User: The target is a peptidoglycan-binding domain-containing protein from Streptomyces, possibly just one domain of it, and the binder is a nanobody.

Target sequence: MRATASAAPAPVLRIGDQGPEVKELQLRLGQLLLYTGDADGVYGKQVEDAVRNYQWSRGITADEPGVYGEATRAHLEAETSQP

Starting nanobody: QVQLQESGGGLVQAGGSLRLSCTASGRTSSLKIMGWFRQAPGKDREFVAAINLSFGYTDNAGSVKGRFTISRDNAKNTVYLQMNSLKPEDTAVYYCAASERYTSRPLDEYDYWGQGTQVTVSS

Here is the predicted structure of the unmutated complex.
């Protein structure tokens, strides 16, 4: 059981995930005109493609392509406003 | 160094259509976003539409959604604003803008601006 959340870093988000963190991601990508779907909090194929495109455009290689990890989050949060 | 040149403005009757063009020249390979803003007399310049030059995503202001369509012709370094179902409240100077950053609506995130083209919609 790996349920101890007390020391966890910000969540890594990927296809299949849902929730307010995914909605925030969608809204931030929308600010950059990299995502035009609904900000419904569902990490579907369109979100995965948008994250991959963002990573490609910024040369981010530390996270898996299409996965919103620590490096991608740091870059995106630095150039967008909290929604 | 990017220069933006708008064309296609003019006088049109309400309910009519008009297509604006904006051609970019100079160091255009650095551009990420092109878009349109407008300024009516006595009002602030406001966002109309933008297109992501790399991936083709588009954004439109709510007031023009469903009536205006932004598009790009990559071979000509040109973006278009197709304006349908025009209303008198669309009367404004329309400005082409471009950014070297990914952005959409904030006016202050656009690096280059055209001189503007007048669109007048008569009732």
């Amino acid at each position: 059981m790996r349920a101890t959340a007390s020391a966890a870093p910000a969540p890594v988000l990927r296809i299949g995930d849902q929730g307010p963190e995914v909605k925030e991601l969608q809204l931030r990508l929308g600010q950059l005109l990299l995502y035009t779907g609904d900000a419904d909090g569902v990490y579907g194929k369109q979100v995965e493609d948008a994250v991959r495109n963002y990573q490609w455009s910024r040369g981010i290689t530390a996270d898996e392509p299409g996965v919103y990890g620590e490096a991608t989050r740091a870059h995106l949060e630095a150039e967008t406003s909290q929604p | 160094q990017v220069q933006l040149q708008e064309s296609g403005g003019g006088l049109v009757q309400a309910g009519g259509s008009l297509r604006l063009s904006c051609t970019a020249s100079g160091r255009t390979s650095s551009l990420k976003i092109m878009g349109w803003f407008r300024q009516a007399p006595g009002k602030d310049r406001e966002f109309v539409a933008a297109i992501n030059l790399s991936f083709g995503y588009t954004d439109n202001a709510g007031s023009v959604k469903g009536r205006f369509t932004i598009s790009r012709d990559n071979a000509k370094n040109t973006v278009y604003l197709q304006m349908n179902s025009l209303k008198p409240e669309d009367t404004a100077v329309y400005y082409c803008a471009a950014s070297e950053r990914y952005t959409s609506r904030p006016l202050d995130e656009y690096d280059y601006w055209g001189q503007g083209t007048q669109v007048t919609v008569s009732s």

Where is the site?

Expert: It spans the target's helical residues G30, Q31, L32, N53, W56, S57 and R58, and the loop from L33 to T36. Nanobody numbering is sequential along the chain. Every structure and binding effect here is computed, not measured. Each round is compared with the parent, the best design so far.

User: What does F55K/Y57T do in CDR2? F55 rests against target L34, N53 and W56, while Y57 touches target L33, L34 and T36 and hydrogen-bonds to N53.

Expert: Predicted binding is greatly reduced, with no reliable pose. Trading two rings for a charge and a small polar group probably strips away hydrophobic contact.

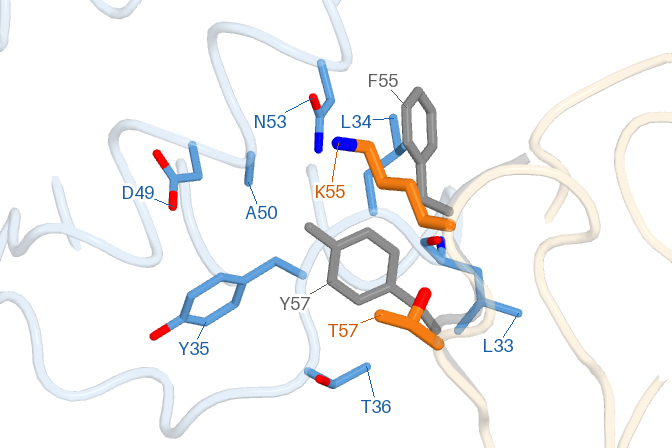
F55K/Y57T overlaid on the parent's pose near target L33, L34 and N53, with old side chains gray, new ones orange and target residues blue. The close-ups each come from a single predicted structure, whose polar contacts are dashed; the discussion ignores those that don't recur across predictions.

User: And I51F/Y57L? I51 only grazes target L33, and Y57 lies along the target loop, bonded to N53.

Expert: Predicted binding is improved, making this the parent. F51 still grazes L33, and L57 keeps the loop contacts without the hydrogen bond. Leucine may suit the target's two leucines, though either change could be responsible.

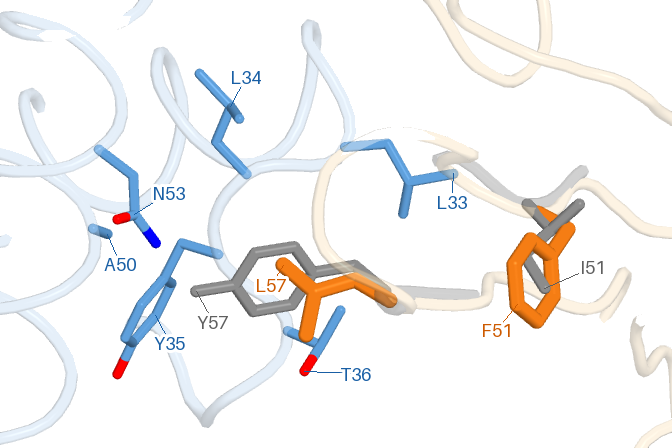
I51F/Y57L beside target L33, L34 and T36.

User: What about T58H/Y102D? T58 brushes target L33 and T36; Y102, in CDR3, leans on target L32, S57 and R58.

Expert: The predicted effect is strongly negative, and the pose becomes uncertain. Aspartate could in principle pair with target R58, but probably cannot replace a ring's broad contact. H58 may also contribute.

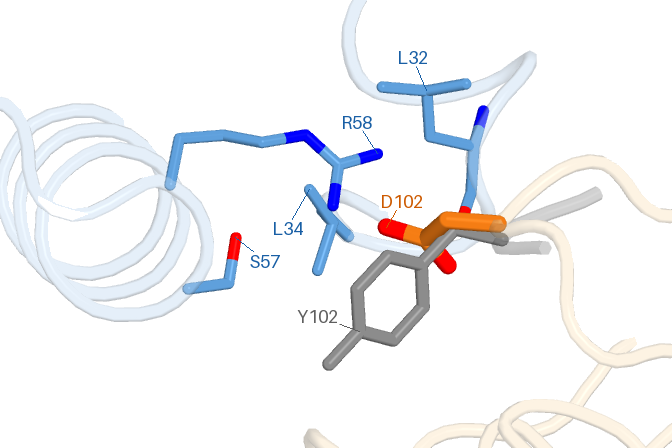
Y102D overlaid on the parent's pose near target L32, S57 and R58.

User: T103 lightly touches target Q31, L32 and L33. How does T103Y fare?

Expert: This change alone is predicted to diminish binding sharply. No dependable pose emerges, perhaps because tyrosine is too bulky for this spot.

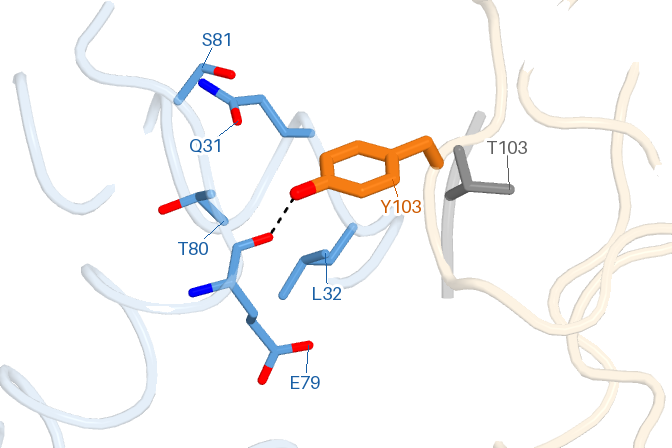
T103Y near target Q31 and L32.

User: And L57H/T103V? L57 covers target L33, L34 and T36, and T103 skims Q31 to L33 of the target.

Expert: The variant is predicted to bind far more weakly, with no settled pose. Histidine may be too polar for the target leucines. Valine matches threonine in size but lacks its hydroxyl, which could matter too.

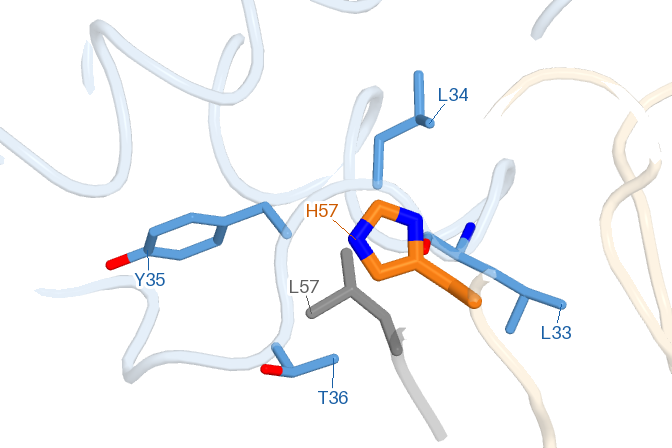
L57H beside target L33, L34 and T36.

User: What about Y102K/S104Q? Y102 meets target L32, S57 and R58, and S104 sits against target L33.

Expert: Predicted binding is much reduced, and the placement is unreliable. Lysine may be repelled by target R58, while glutamine may crowd L33.

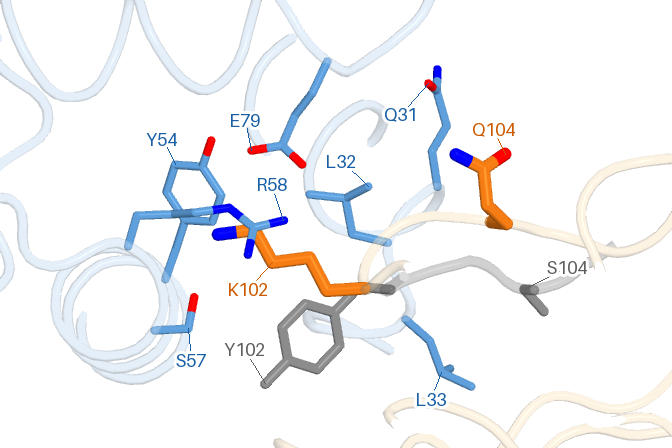
Y102K/S104Q overlaid on the parent's pose near target L32, L33 and R58.

User: What does F55H do to the ring that contacts target L34, N53 and W56?

Expert: The predicted effect is large and negative. H55 keeps only N53, although the binder's Y102 picks up target L34. A smaller, more polar ring seems a poor partner for leucine and tryptophan.

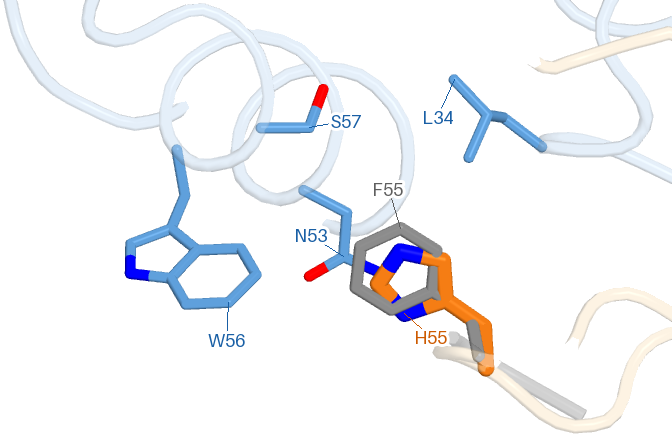
F55H with target L34, N53 and W56.

User: And I33Y/D59S? The binder's I33, in CDR1, presses on target L33, which D59 just reaches.

Expert: Together they are predicted to diminish binding greatly, leaving no credible pose. Tyrosine may overfill the space around target L33, though losing the aspartate could also count.

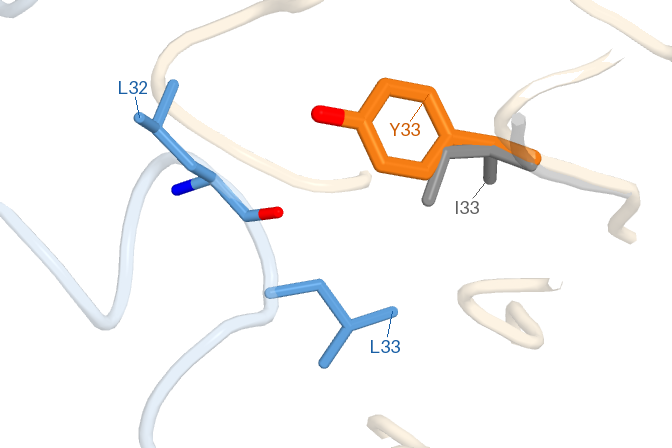
I33Y overlaid on the parent's pose near target L32 and L33.

User: How about T58S/Y102F? T58 grazes target L33 and T36, and Y102 lies against target L32, S57 and R58.

Expert: The pair is predicted to boost binding and is carried forward. Both new residues keep the same contacts. Dropping the hydroxyl may suit the ring's place beside target L32, but the smaller S58 could equally be helping.

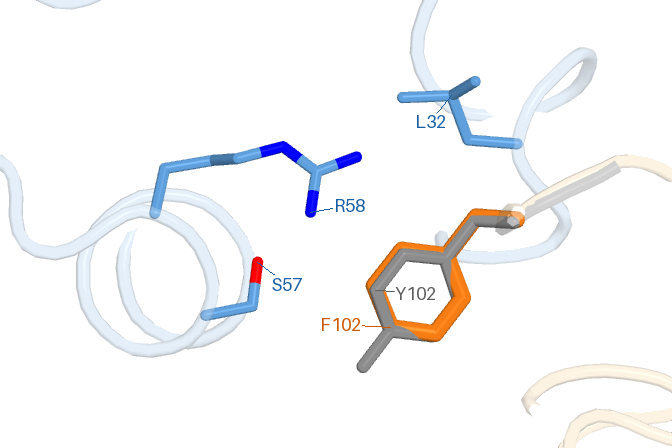
Y102F with target L32, S57 and R58.

User: What of A50L/F102Y? A50 has slight contact with target L33, and F102 sits on target L32, S57 and R58.

Expert: Predicted binding is heavily reduced, without a trustworthy pose. Earlier parents accommodate Y102, so crowding by L50 is the likelier cause.

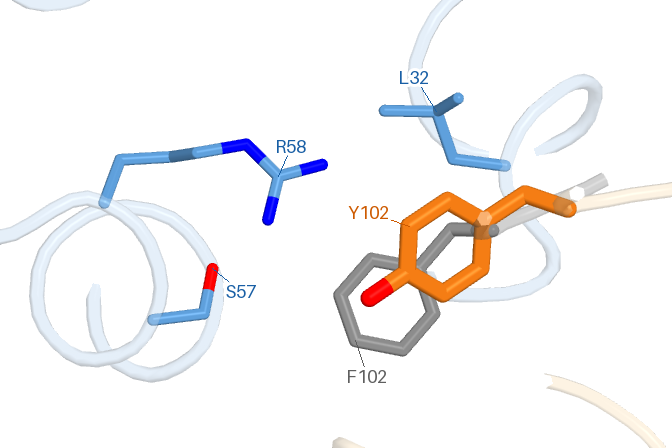
F102Y with target L32, S57 and R58.

User: And F55Y/S58T? In this parent F55 touches target L34, N53, W56 and S57, while S58 brushes target L33 and T36.

Expert: The design is predicted to bind much more weakly, and its pose is unresolved. T58 appears in earlier parents, so suspicion falls on the added hydroxyl at 55, which may not fit this patch.

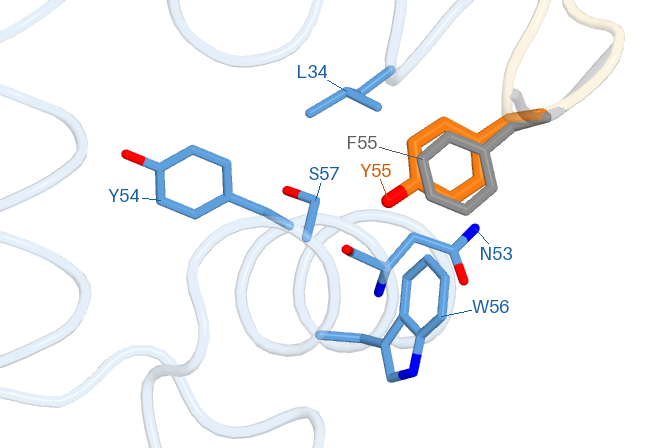
F55Y overlaid on the parent's pose near target L34, N53 and W56.

User: A50 and F51 both only skim target L33. What does A50G/F51I do?

Expert: The predicted effect is strongly negative, with no reliable pose. Such light contacts don't explain it; glycine might loosen the strand leading into CDR2.

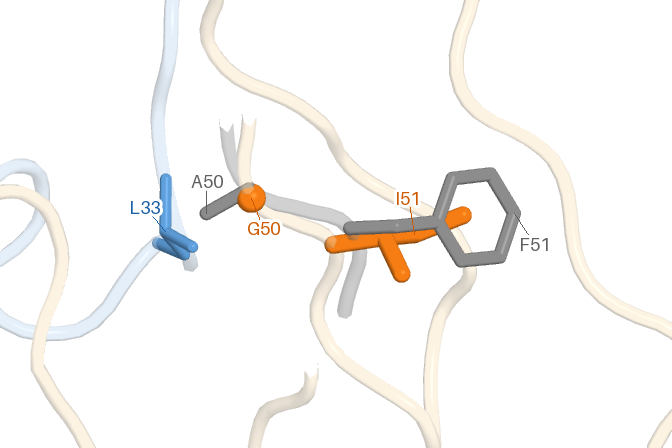
A50G/F51I near target L33.

User: What about N52Q/F102H? N52 touches target L33 and hydrogen-bonds to its backbone; F102 meets target L32, S57 and R58.

Expert: Predicted binding is sharply reduced, and no firm pose remains. Glutamine may be too long for that bond, and histidine too polar beside target L32.

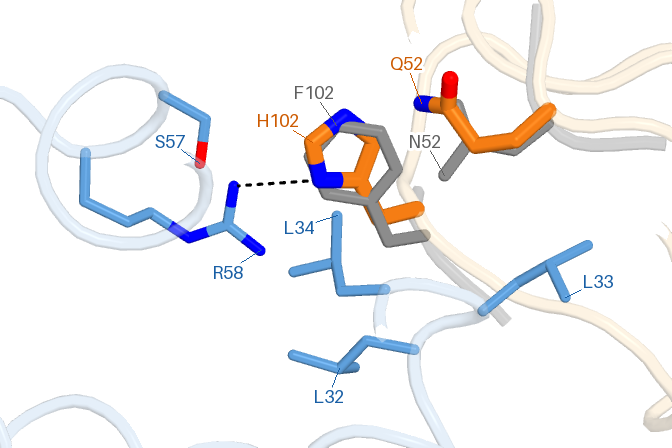
N52Q/F102H with target L32, L33 and R58.

User: And L57F/D59R? L57 lies on target L33, L34 and T36, with D59 at the edge of target L33.

Expert: These changes are predicted to diminish binding severely, leaving the pose in doubt. The starting design accommodates a ring at 57, so the long, positive R59 is suspect, though untested alone.

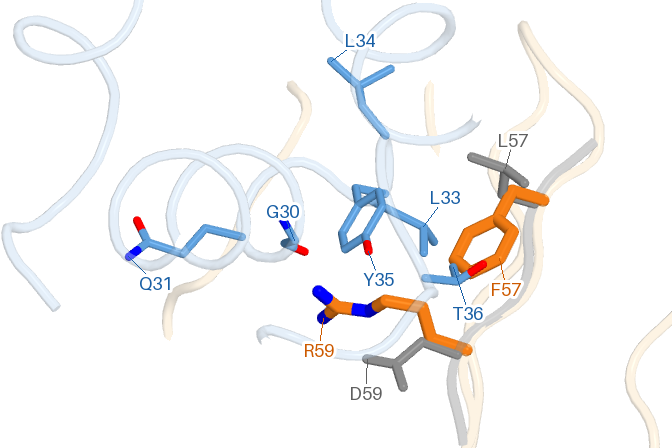
L57F/D59R overlaid on the parent's pose near target L33, L34 and T36.

User: How does N52R/T103E fare? N52 bonds to the backbone of target L33, and T103 grazes target Q31, L32 and L33.

Expert: It is predicted to bind far more weakly, with no convincing pose. Arginine probably disrupts the backbone bond, and both changes bring charge close to target leucines.

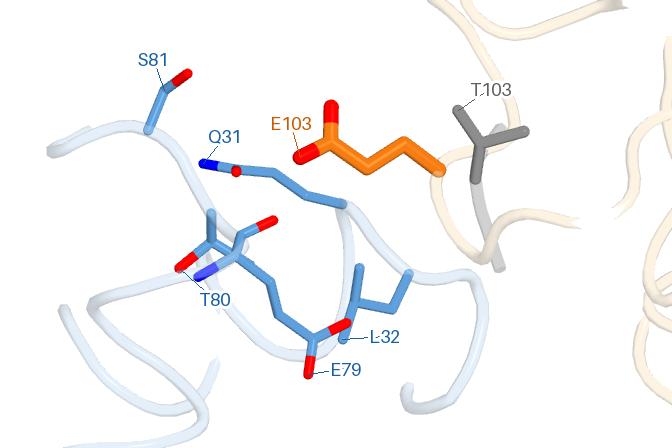
T103E overlaid on the parent's pose near target Q31 and L32.

User: What about F51Q/F55Y? F51 brushes target L33, and F55 covers target L34, N53, W56 and S57.

Expert: The predicted effect is large and negative, and the placement is uncertain. This echoes the earlier Y55 variant, although polar Q51 might also unsettle the nanobody's own packing.

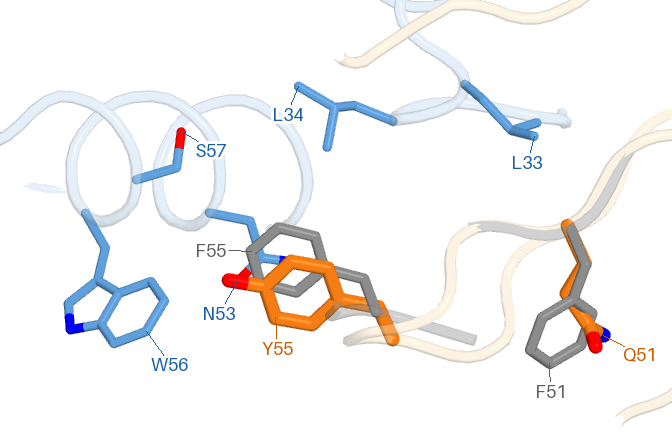
F51Q/F55Y overlaid on the parent's pose near target L33, L34 and W56.

User: And L57S/F102Y? L57 contacts target L33, L34 and T36; F102 contacts target L32, S57 and R58.

Expert: Predicted binding is greatly reduced, with no dependable pose. Serine likely leaves the target loop uncovered, consistent with the losses in variants carrying threonine or histidine at 57.

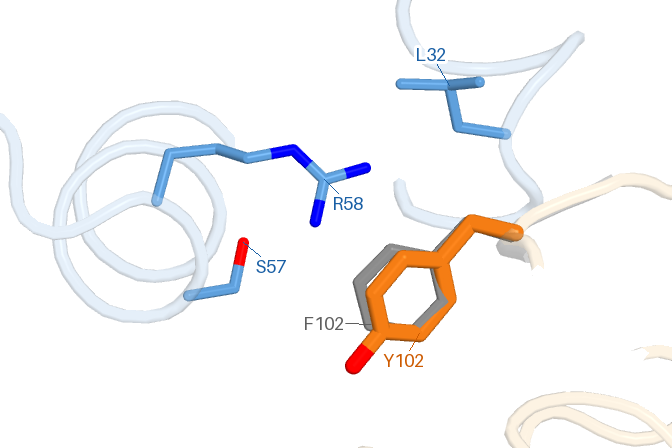
F102Y overlaid on the parent's pose near target L32, S57 and R58.

User: E109, in CDR3, has no lasting contact with the target. What does E109R do?

Expert: Predicted binding is improved, and this becomes the parent. R109 has no lasting contact either, but the binder's D59 now rests against target L33. The effect may be indirect, through loop shape or overall charge, as the target is net acidic.

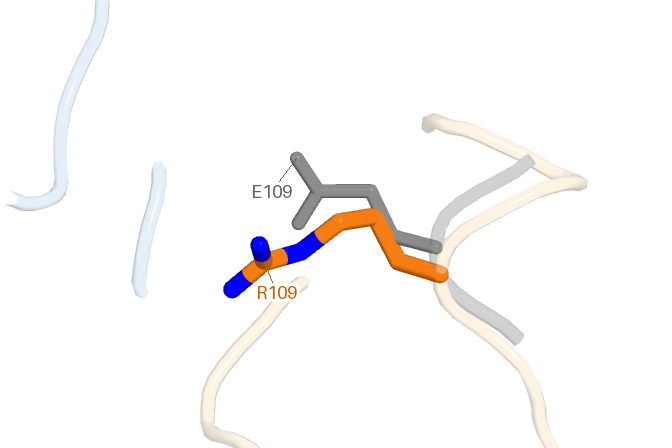
E109R, with no target residue close enough to draw.

User: What about F55L/F102P? F55 touches target L34, N53 and W56, and F102 touches target L32, S57 and R58.

Expert: The pair is predicted to diminish binding drastically, and no reliable pose is found. Both rings are lost, and proline may also distort CDR3.

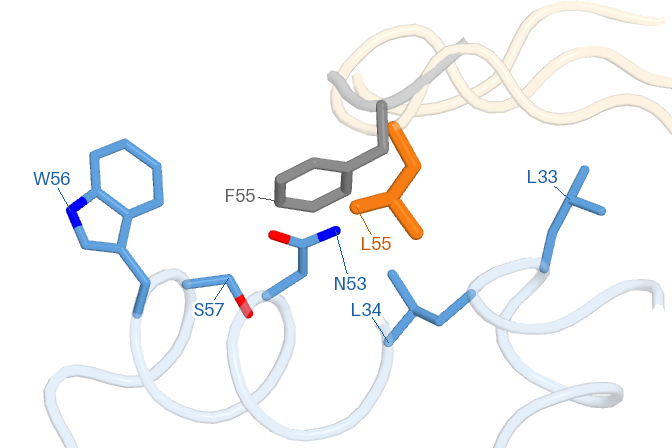
F55L overlaid on the parent's pose near target L34, N53 and W56.

User: Which design is best overall?

Expert: The one carrying I51F/Y57L/T58S/Y102F/E109R. It is predicted to bind far more tightly than the start, with a confidently modelled interface.

Final nanobody: QVQLQESGGGLVQAGGSLRLSCTASGRTSSLKIMGWFRQAPGKDREFVAAFNLSFGLSDNAGSVKGRFTISRDNAKNTVYLQMNSLKPEDTAVYYCAASERFTSRPLDRYDYWGQGTQVTVSS

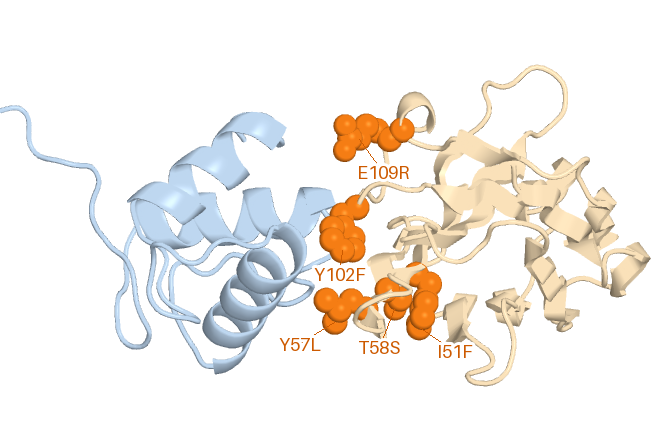
The final complex, with the target pale blue, the binder pale orange and side chains that differ from the start as orange spheres.

User: What does this target want from a binder?

Expert: The predictions favor hydrophobic cover for its leucines: binder F55 against target L34, N53 and W56, L57 along target L33, L34 and T36, and F102 against target L32, S57 and R58. Binder I33, N52, D59 and S104 surround target L33, with N52 bonding to its backbone. Away from the interface, arginine is favored over glutamate at 109.

They disfavor histidine at 55 and tyrosine at 103, each tested alone. Paired changes, which are less conclusive, argue against anything but phenylalanine at 55, histidine or small polar residues at 57, charge at 102, and longer or bulkier side chains at 33, 50, 52 and 104.